Designing a nanobody against a nuclear transport factor 2 family protein

The target is a nuclear transport factor 2 family protein from an unclassified Pseudoxanthomonas.

Target sequence: MNFHVPLLSAMLCLPMVCLAEEAADPVTAASPTVSPAELKASIRARSQAVFDAAFETCNLVALRALVADDMEFYHDKGGVVARSGSEFVGAIEKRCTGQKAPDSYRSRRELVESSQEVYPIPGYGAMEVGTHHFYERRGDGPESLAGVAKFSHVWQQVNGEWKLSRVMSYAHGPAP

Starting nanobody, numbered sequentially rather than by an antibody scheme: EVQLVESGGGLVQAGGSLRLSCVASGIDISNDTMAWYRQPPGNERDWVATIKDDSTSYADSVKGRFTVSRDNAKNTLYLQMNSLEPEDTATYYCWDQKNLIWGQGTLVTVSS

The two are predicted to dock like this:
């Protein structure tokens, strides 16, 4: 006498569907919605922070936080100055060692503000170009203009923070 | 091409003297802040001396023993090292601050 309970070897090939990652992609940085003037001011402030840490204060901890891990620095006289953020900070540290004496020479970079141009790089950050003046002083004495150069910077935006990613410094010349 | 080339290194007995030279080519160093650094074996590169125009400064460990100078006509930086000690054993590097240029270095070995 009779009967039945059904065939259920329905292979659930659905595990492949469940293994499809839904759109939980790593968050792609949204394009900046700030005005060109706001972007330019933000990049100028970040440039100033980098150069204050590198030249004025020799604050290596602050400097390391302001540069990308894969930062590269190319110089038309010095060649490849750095191939990483750590190598860049190490190069600055060596220069800073020479500034320990009270009467040592110190240097400062100043952006020629009218020369600054800043362009967004969608999904990444911003590009900056301009001209800077290089000043030197002995200890806390008066500054003198020691040189001029052009620059190009690439800034990476990481979690809302600007990090210096690429530096090209070029057309170095004497003070006018 | 732009370069700094150090020379004058070698083996010297403690208490002896050496003069290092750094010849610049492709740049004029006359108005630059120039420095000497040294890297002892297995150690970090340390500052030694700086010159800008006629003004000089020195690391405490070399004051009174070392003298930095330049000859602008020869585009050359010098380091006169007197009363050498075994602790002065290092590779000595010339550096141009404005242009961020290092030389290749010259080895100084001070034997006891």
């Amino acid at each position: 006498m009779n009967f039945h309970v059904p065939l259920l070897s329905a292979m659930l090939c659905l595990p492949m569907v469940c293994l499809a990652e839904e759109a939980a992609d790593p968050v792609t940085a949204a394009s900046p919605t700030v005005s060109p003037a706001e972007l330019k001011a933000s990049i100028r402030a970040r440039s100033q922070a980098v150069f204050d840490a590198a030249f004025e204060t020799c604050n290596l901890v602050a400097l390391r936080a302001l540069v990308a891990d894969d930062m590269e620095f190319y110089h038309d006289k010095g060649g490849v100055v750095a191939r990483s953020g750590s190598e860049f900070v190490g190069a600055i540290e060596k220069r800073c060692t020479g500034q320990k004496a009270p009467d040592s020479y110190r240097s400062r970079r100043e952006l020629v503000e009218s020369s600054q141009e800043v362009y967004p790089i969608p999904g990444y950050g911003a590009m900056e170009v301009g001209t800077h003046h290089f000043y030197e002083r002995r200890g806390d004495g008066p500054e003198s203009l020691a040189g001029v150069a052009k620059f190009s910077h690439v800034w990476q935006q990481v979690n809302g923070e600007w990090k210096l990613s690429r530096v090209m410094s070029y057309a170095h010349g004497p003070a006018p | 091409e732009v370069q700094l080339v150090e020379s004058g290194g070698g083996l010297v007995q403690a208490g002896g003297s050496l003069r290092l030279s750094c010849v610049a080519s492709g740049i004029d160093i006359s108005n630059d802040t120039m420095a000497w650094y040294r890297q002892p074996p297995g150690n970090e590169r340390d500052w030694v001396a700086t010159i800008k125009d006629d003004s000089t400064s020195y690391a405490d460990s070399v004051k009174g023993r070392f003298t930095v100078s330049r000859d602008n006509a020869k585009n050359t930086l010098y380091l006169q090292m007197n009363s050498l000690e075994p602790e002065d054993t290092a590779t000595y590097y010339c550096w141009d601050q404005k242009n961020l240029i290092w030389g290749q270095g010259t080895l100084v070995t001070v034997s006891s």

Every structure here, and every verdict on whether binding rises, falls or stays the same, is computed rather than measured.

1. Does S55Y, in the binder's CDR2, compromise recognition of the target? No, predicted recognition improves on the starting design. Ser55 rests against the target's Tyr105 and Arg138, and the larger tyrosine also reaches the target loop residues Asp103 and Ser104. The binder shifts and gives up hydrogen bonds from its Thr33, Thr56 and Gln97, but the ring's broader coverage seems to outweigh them. This variant becomes the running best.

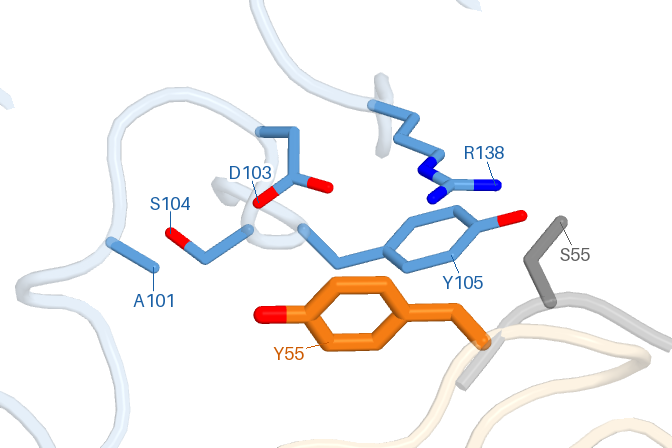
S55Y beside target Asp103, Ser104, Tyr105 and Arg138, with the old side chain gray, the new one orange and target residues blue. Each close-up shows one of several predicted models, with close polar atoms joined by dashes; the text counts only contacts that most of the models share.

2. Does K52T, also in CDR2, affect how the nanobody binds? It seems to: predicted binding weakens sharply. Lys52 lies against the target's Tyr105 and forms a salt bridge with its Glu136. Threonine is short and uncharged, so losing that bridge is a plausible cause, although the variant cannot be placed reliably on the target. Lys52 stays.

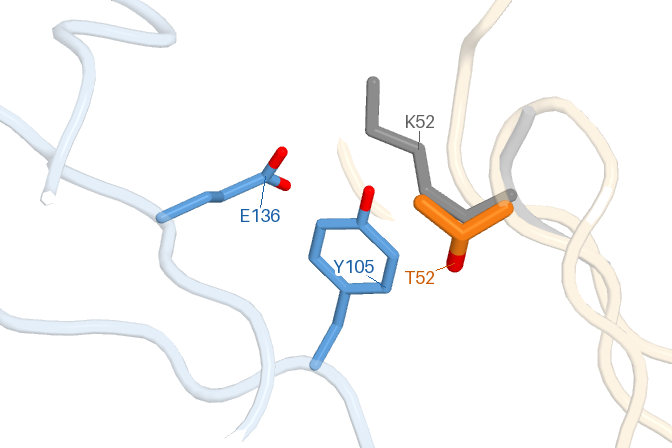
K52T, laid onto the earlier design's pose, with target Tyr105 and Glu136.

3. Should we expect L100W, in CDR3, to boost binding? Yes, a boost is predicted. Leu100 sits against the target's Phe73, His75 and Val81. Tryptophan keeps those partners and extends to Ala91 and Ile92 on a target helix, probably filling this largely hydrophobic patch more completely. Trp100 joins the running best.

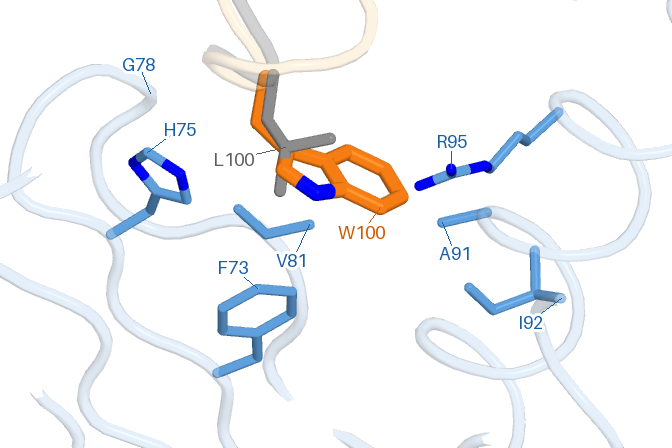
L100W among target Phe73, His75, Val81, Ala91 and Ile92.

4. Would T50N, in CDR2, help or hurt the interaction? It is predicted to help. Thr50 only grazes the target's Gly98, whereas asparagine's amide reaches far enough to hydrogen-bond to that residue's backbone. The binder's Tyr55 also gains a hydrogen bond to target Asp103, and both bonds may contribute. Asn50 is carried forward.

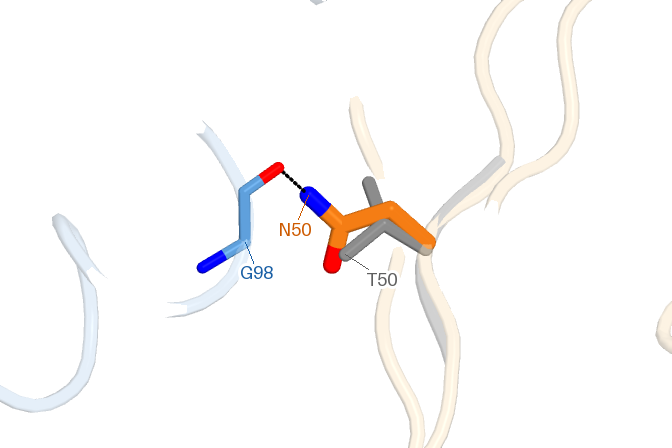
T50N next to target Gly98.

5. Does the W100L variant bind less or more avidly than the running best? Less avidly, by the prediction. Returning this CDR3 position to leucine preserves contact with the target's Phe73, His75 and Val81 but gives up Ala91 and Ile92. The reversal supports the idea that the indole's extra reach matters, and Trp100 is kept.

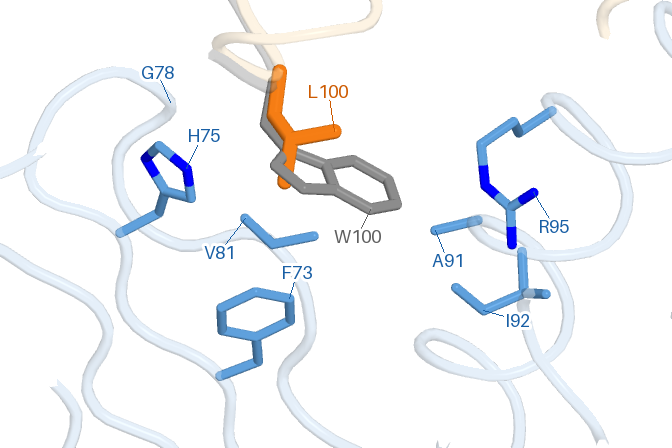
W100L with target Phe73, His75, Val81, Ala91 and Ile92.

6. Do D53A in CDR2 and Q97R in CDR3, made together, reduce how well the binder holds on? Yes, the predicted hold is reduced. Asp53 only brushes the target's Tyr105, and alanine finds no lasting partner. Arg97, like the glutamine it replaces, leans on target Arg95, and it adds a salt bridge to the target's Glu136 and hydrogen bonds to its Gln99 and Tyr105 backbone. However, it also puts a positive charge beside Arg95. Repulsion may outweigh the new bonds, but the two substitutions cannot be judged separately here. Neither is kept.

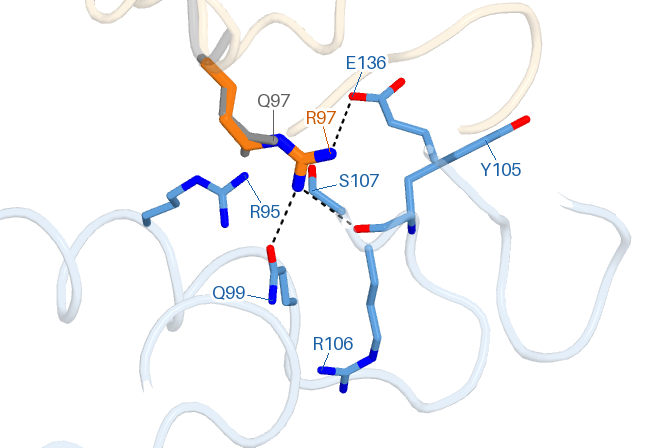
Q97R amid target Arg95, Gln99, Tyr105 and Glu136.

7. Does N50D, in CDR2, compromise recognition of the target? Yes, predicted recognition suffers badly. Asn50's hydrogen bond to the backbone of target Gly98 disappears, and in a shifted pose the aspartate merely skims the target's Ser104, Tyr105 and Arg138. The binder's Tyr37 leaves target Lys94 for the Arg95 backbone, its Tyr55 loses the bond to Asp103, and its Thr33 picks up Tyr105 and Glu136. Aspartate has asparagine's shape but cannot donate a hydrogen bond to a backbone carbonyl, which may explain the disruption. Asn50 remains.

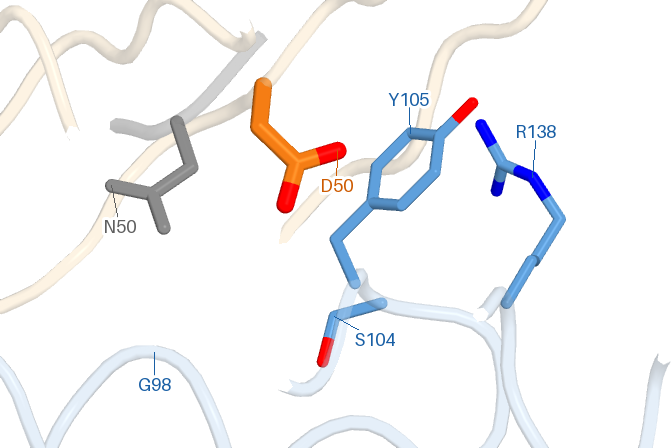
N50D with target Gly98, Ser104, Tyr105 and Arg138.

8. Does N31D, in CDR1, affect how the nanobody binds? It doesn't appear to, as predicted binding is about the same. Both side chains make only glancing contact with the target's Glu136, so the position is probably too peripheral for the added charge to matter. The running best keeps Asn31.

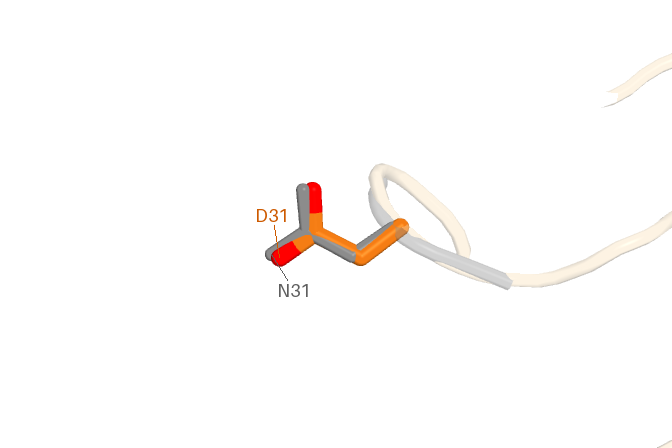
N31D, with no target residue near enough to be drawn.

9. Should we expect I101Q, in CDR3, to boost binding? No, expect a decline. Ile101 lies against the target's Lys77, whereas glutamine hardly meets Lys77 or Gly78. A lysine's long hydrocarbon stem may suit a nonpolar neighbor better than an amide. Elsewhere, the binder's Glu44 gains a salt bridge to target Lys94, but its Tyr55 loses the bond to Asp103 and its Trp100 loses touch with Ala91. Ile101 is retained.

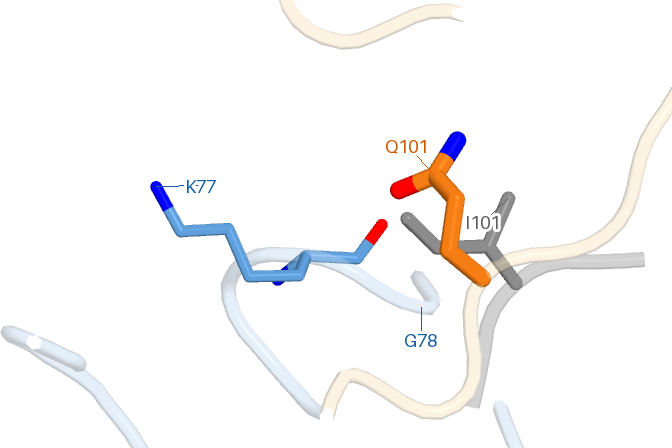
I101Q beside target Lys77 and Gly78.

10. Would Y55M, in CDR2, help or hurt the interaction? It is predicted to hurt. Methionine still meets the target's Tyr105 and Arg138, but lacks tyrosine's packing against Asp103 and Ser104 and its hydrogen bond to Asp103. A flexible chain apparently cannot cover this target loop as the flat ring does. Tyr55 stays.

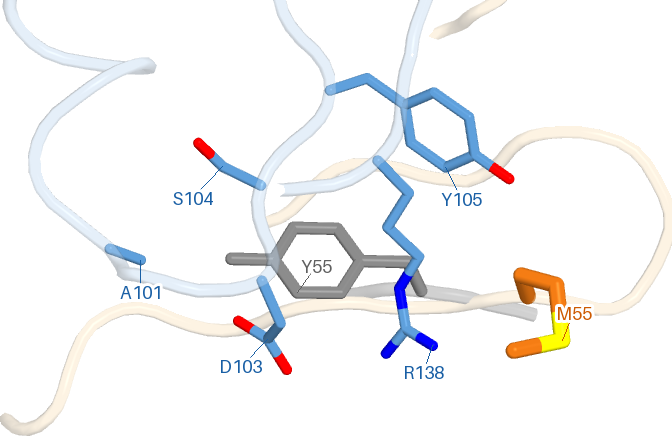
Y55M with target Asp103, Ser104, Tyr105 and Arg138.

11. Does the W100M variant bind less or more avidly than the running best? It is expected to bind less avidly. Methionine at this CDR3 position behaves like leucine, touching the target's Phe73, His75 and Val81 while missing Ala91 and Ile92. Hydrophobic character alone seems insufficient to match a broad ring system, so Trp100 remains.

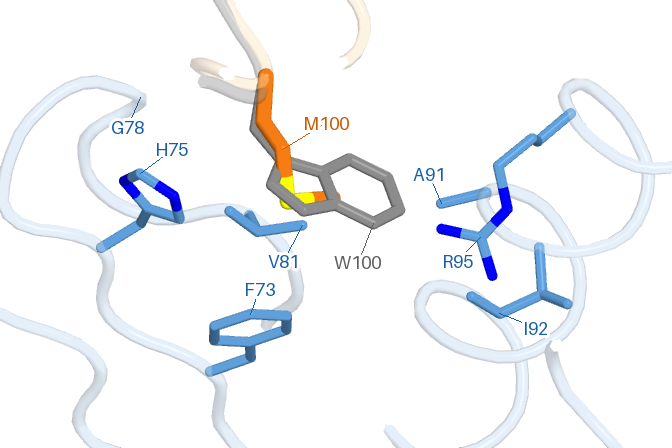
W100M among target Phe73, His75, Val81, Ala91 and Ile92.

12. Does Q97D, in CDR3, loosen the binder's hold on the target? Yes, the computed hold is reduced. Aspartate keeps glutamine's contact with target Arg95 and adds a salt bridge to it. Around it, the binder's Trp95 loses its packing against Arg95, its Trp100 trades target Ala91 for Phe55, and its Glu44 pairs with target Lys94. These mixed changes do not clearly explain the decline, but they show that a new salt bridge need not improve a design. Gln97 is kept.

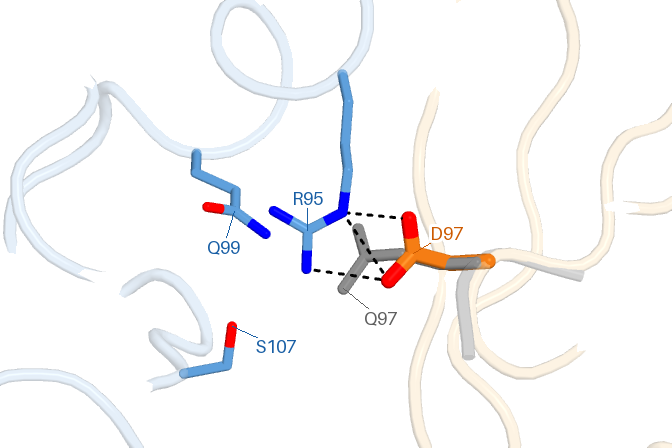
Q97D near target Arg95, Gln99 and Ser107.

13. Does Y55T, in CDR2, compromise recognition of the target? Yes, predicted recognition falls steeply. Threonine retains the target's Tyr105 and Arg138 but no longer reaches Asp103 or Ser104, and new contacts from the binder's Thr33, Trp47 and Ser57 do not compensate. Methionine loses the same partners at less cost, so the contacts alone do not explain the size of this drop. The running best keeps Tyr55.

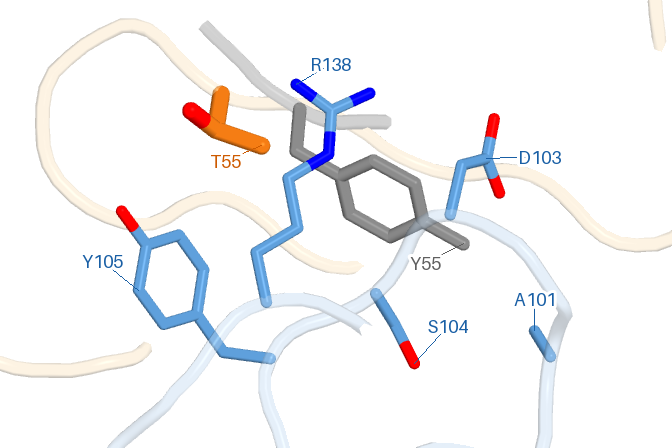
Y55T beside target Asp103, Ser104, Tyr105 and Arg138.

14. Does K52A, in CDR2, affect how the nanobody binds? It seems to: modelled binding becomes much weaker. Alanine keeps neither lysine's contact with target Tyr105 nor its salt bridge to Glu136, and the binder's Tyr55 slips off target Ser104. The binder's Thr33 takes up both of lysine's former partners and its Gln97 bonds to Tyr105, yet these neutral groups appear to be poor replacements. Together with K52T, this suggests a need for a long, positive side chain. Lys52 is retained.

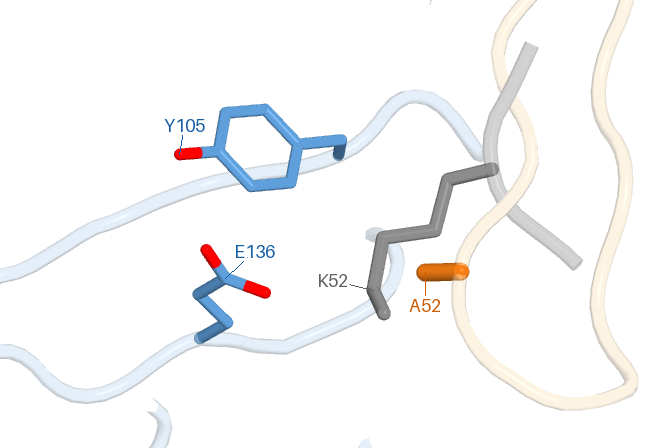
K52A with target Tyr105 and Glu136.

15. Should we expect I101D, in CDR3, to boost binding? No, expect a large decline. Ile101 rests on the target's Lys77, so an acid might look like a natural partner, but no dependable bound arrangement emerges for this variant and its contacts cannot be read. Since glutamine also does worse, the likeliest inference is that the site favors nonpolar packing over polar or charged groups. Ile101 stays.

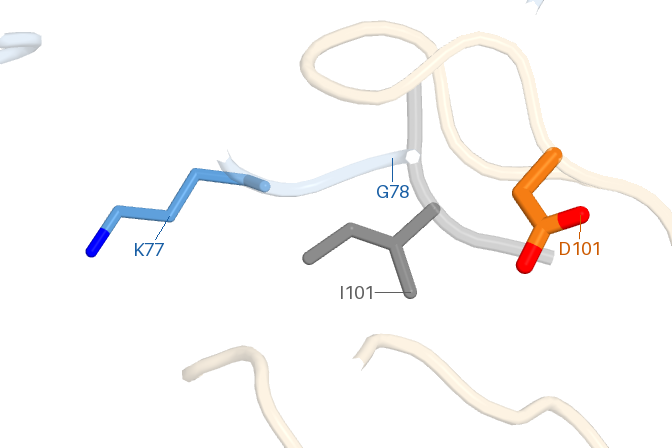
I101D with target Lys77 and Gly78.

16. Would K98H, in CDR3, help or hurt the interaction? Neither, really, according to the prediction. Lys98 hydrogen-bonds to the backbone of target Ala146, while histidine only brushes the target's His75 and Glu136. That bond evidently adds little on balance, perhaps because water can satisfy the same groups. The running best keeps Lys98.

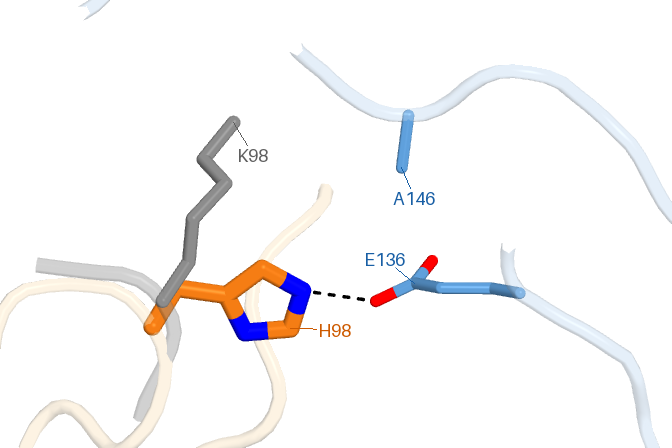
K98H near target Glu136 and Ala146.

17. Does a variant with both T33L in CDR1 and W95Q in CDR3 bind less or more avidly than the running best? More avidly, by the prediction. Thr33 has no consistent partner in the running best, whereas leucine settles against the ring of target Tyr105. Trp95 lies against target Arg95, which the smaller glutamine scarcely reaches. The binder's framework residues Glu44 and Asp46 gain salt bridges to target Lys94, while its Tyr37 and Tyr55 lose their hydrogen bonds to the Lys94 backbone and Asp103, respectively. The new packing and charge pairs may account for the gain, but neither substitution can be credited alone. Both are carried forward.

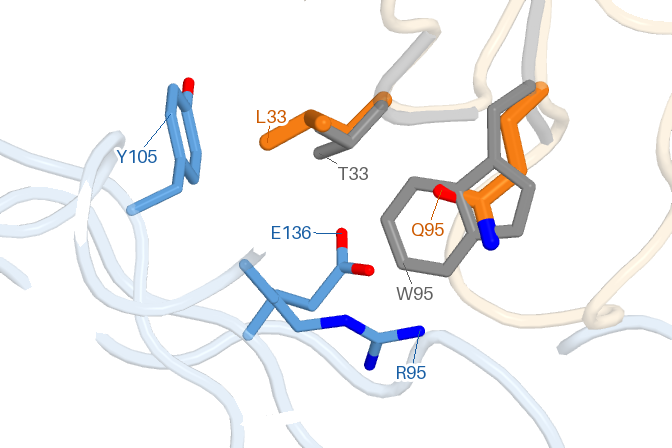
T33L and W95Q with target Arg95, Tyr105 and Glu136.

The best design overall combines T33L, T50N, S55Y, W95Q and L100W. It is predicted to bind far better than the starting nanobody, and its interface is modelled with confidence.

Final sequence: EVQLVESGGGLVQAGGSLRLSCVASGIDISNDLMAWYRQPPGNERDWVANIKDDYTSYADSVKGRFTVSRDNAKNTLYLQMNSLEPEDTATYYCQDQKNWIWGQGTLVTVSS

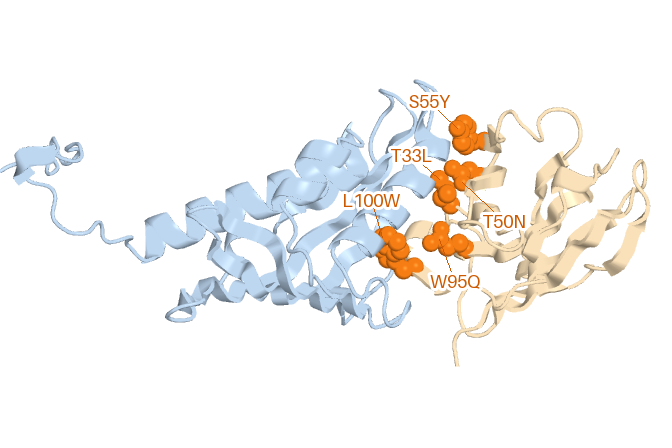
The whole final complex, with the target pale blue, the binder pale orange and the side chains that differ from the start as orange spheres.

What does this target want from a binder? In CDR3, the predictions favor a large aromatic at position 100. In the final design, Trp100 nestles among the target's Phe55, Phe73, His75, Val81, Phe88, Ile92 and Arg95. Next to it, they favor a nonpolar side chain such as Ile101 against target Lys77, while the binder's Asn99 pairs backbone to backbone with target Gly78.

In CDR2, the predictions favor a long, positive Lys52 for the target's Glu136 and Tyr105, and an aromatic Tyr55 spanning its Asp103, Ser104, Tyr105 and Arg138. Position 50 does best with a neutral amide, although its bond to target Gly98 is not among the final design's main contacts. Leu33 and Gln95 are supported only as a pair, and come with the binder's acidic Glu44 and Asp46 engaging target Lys94. Binder positions 31 and 98 each tolerate the one substitution tried.

The predictions argue against short, neutral residues at binder position 52, giving up the rings at 55 or 100, polar or acidic residues at 101, and aspartate at 50 or 97. Arginine at 97 is also doubtful, though it is tested only alongside D53A. Above all, they give no support to adding an acid simply because a target lysine or arginine is nearby.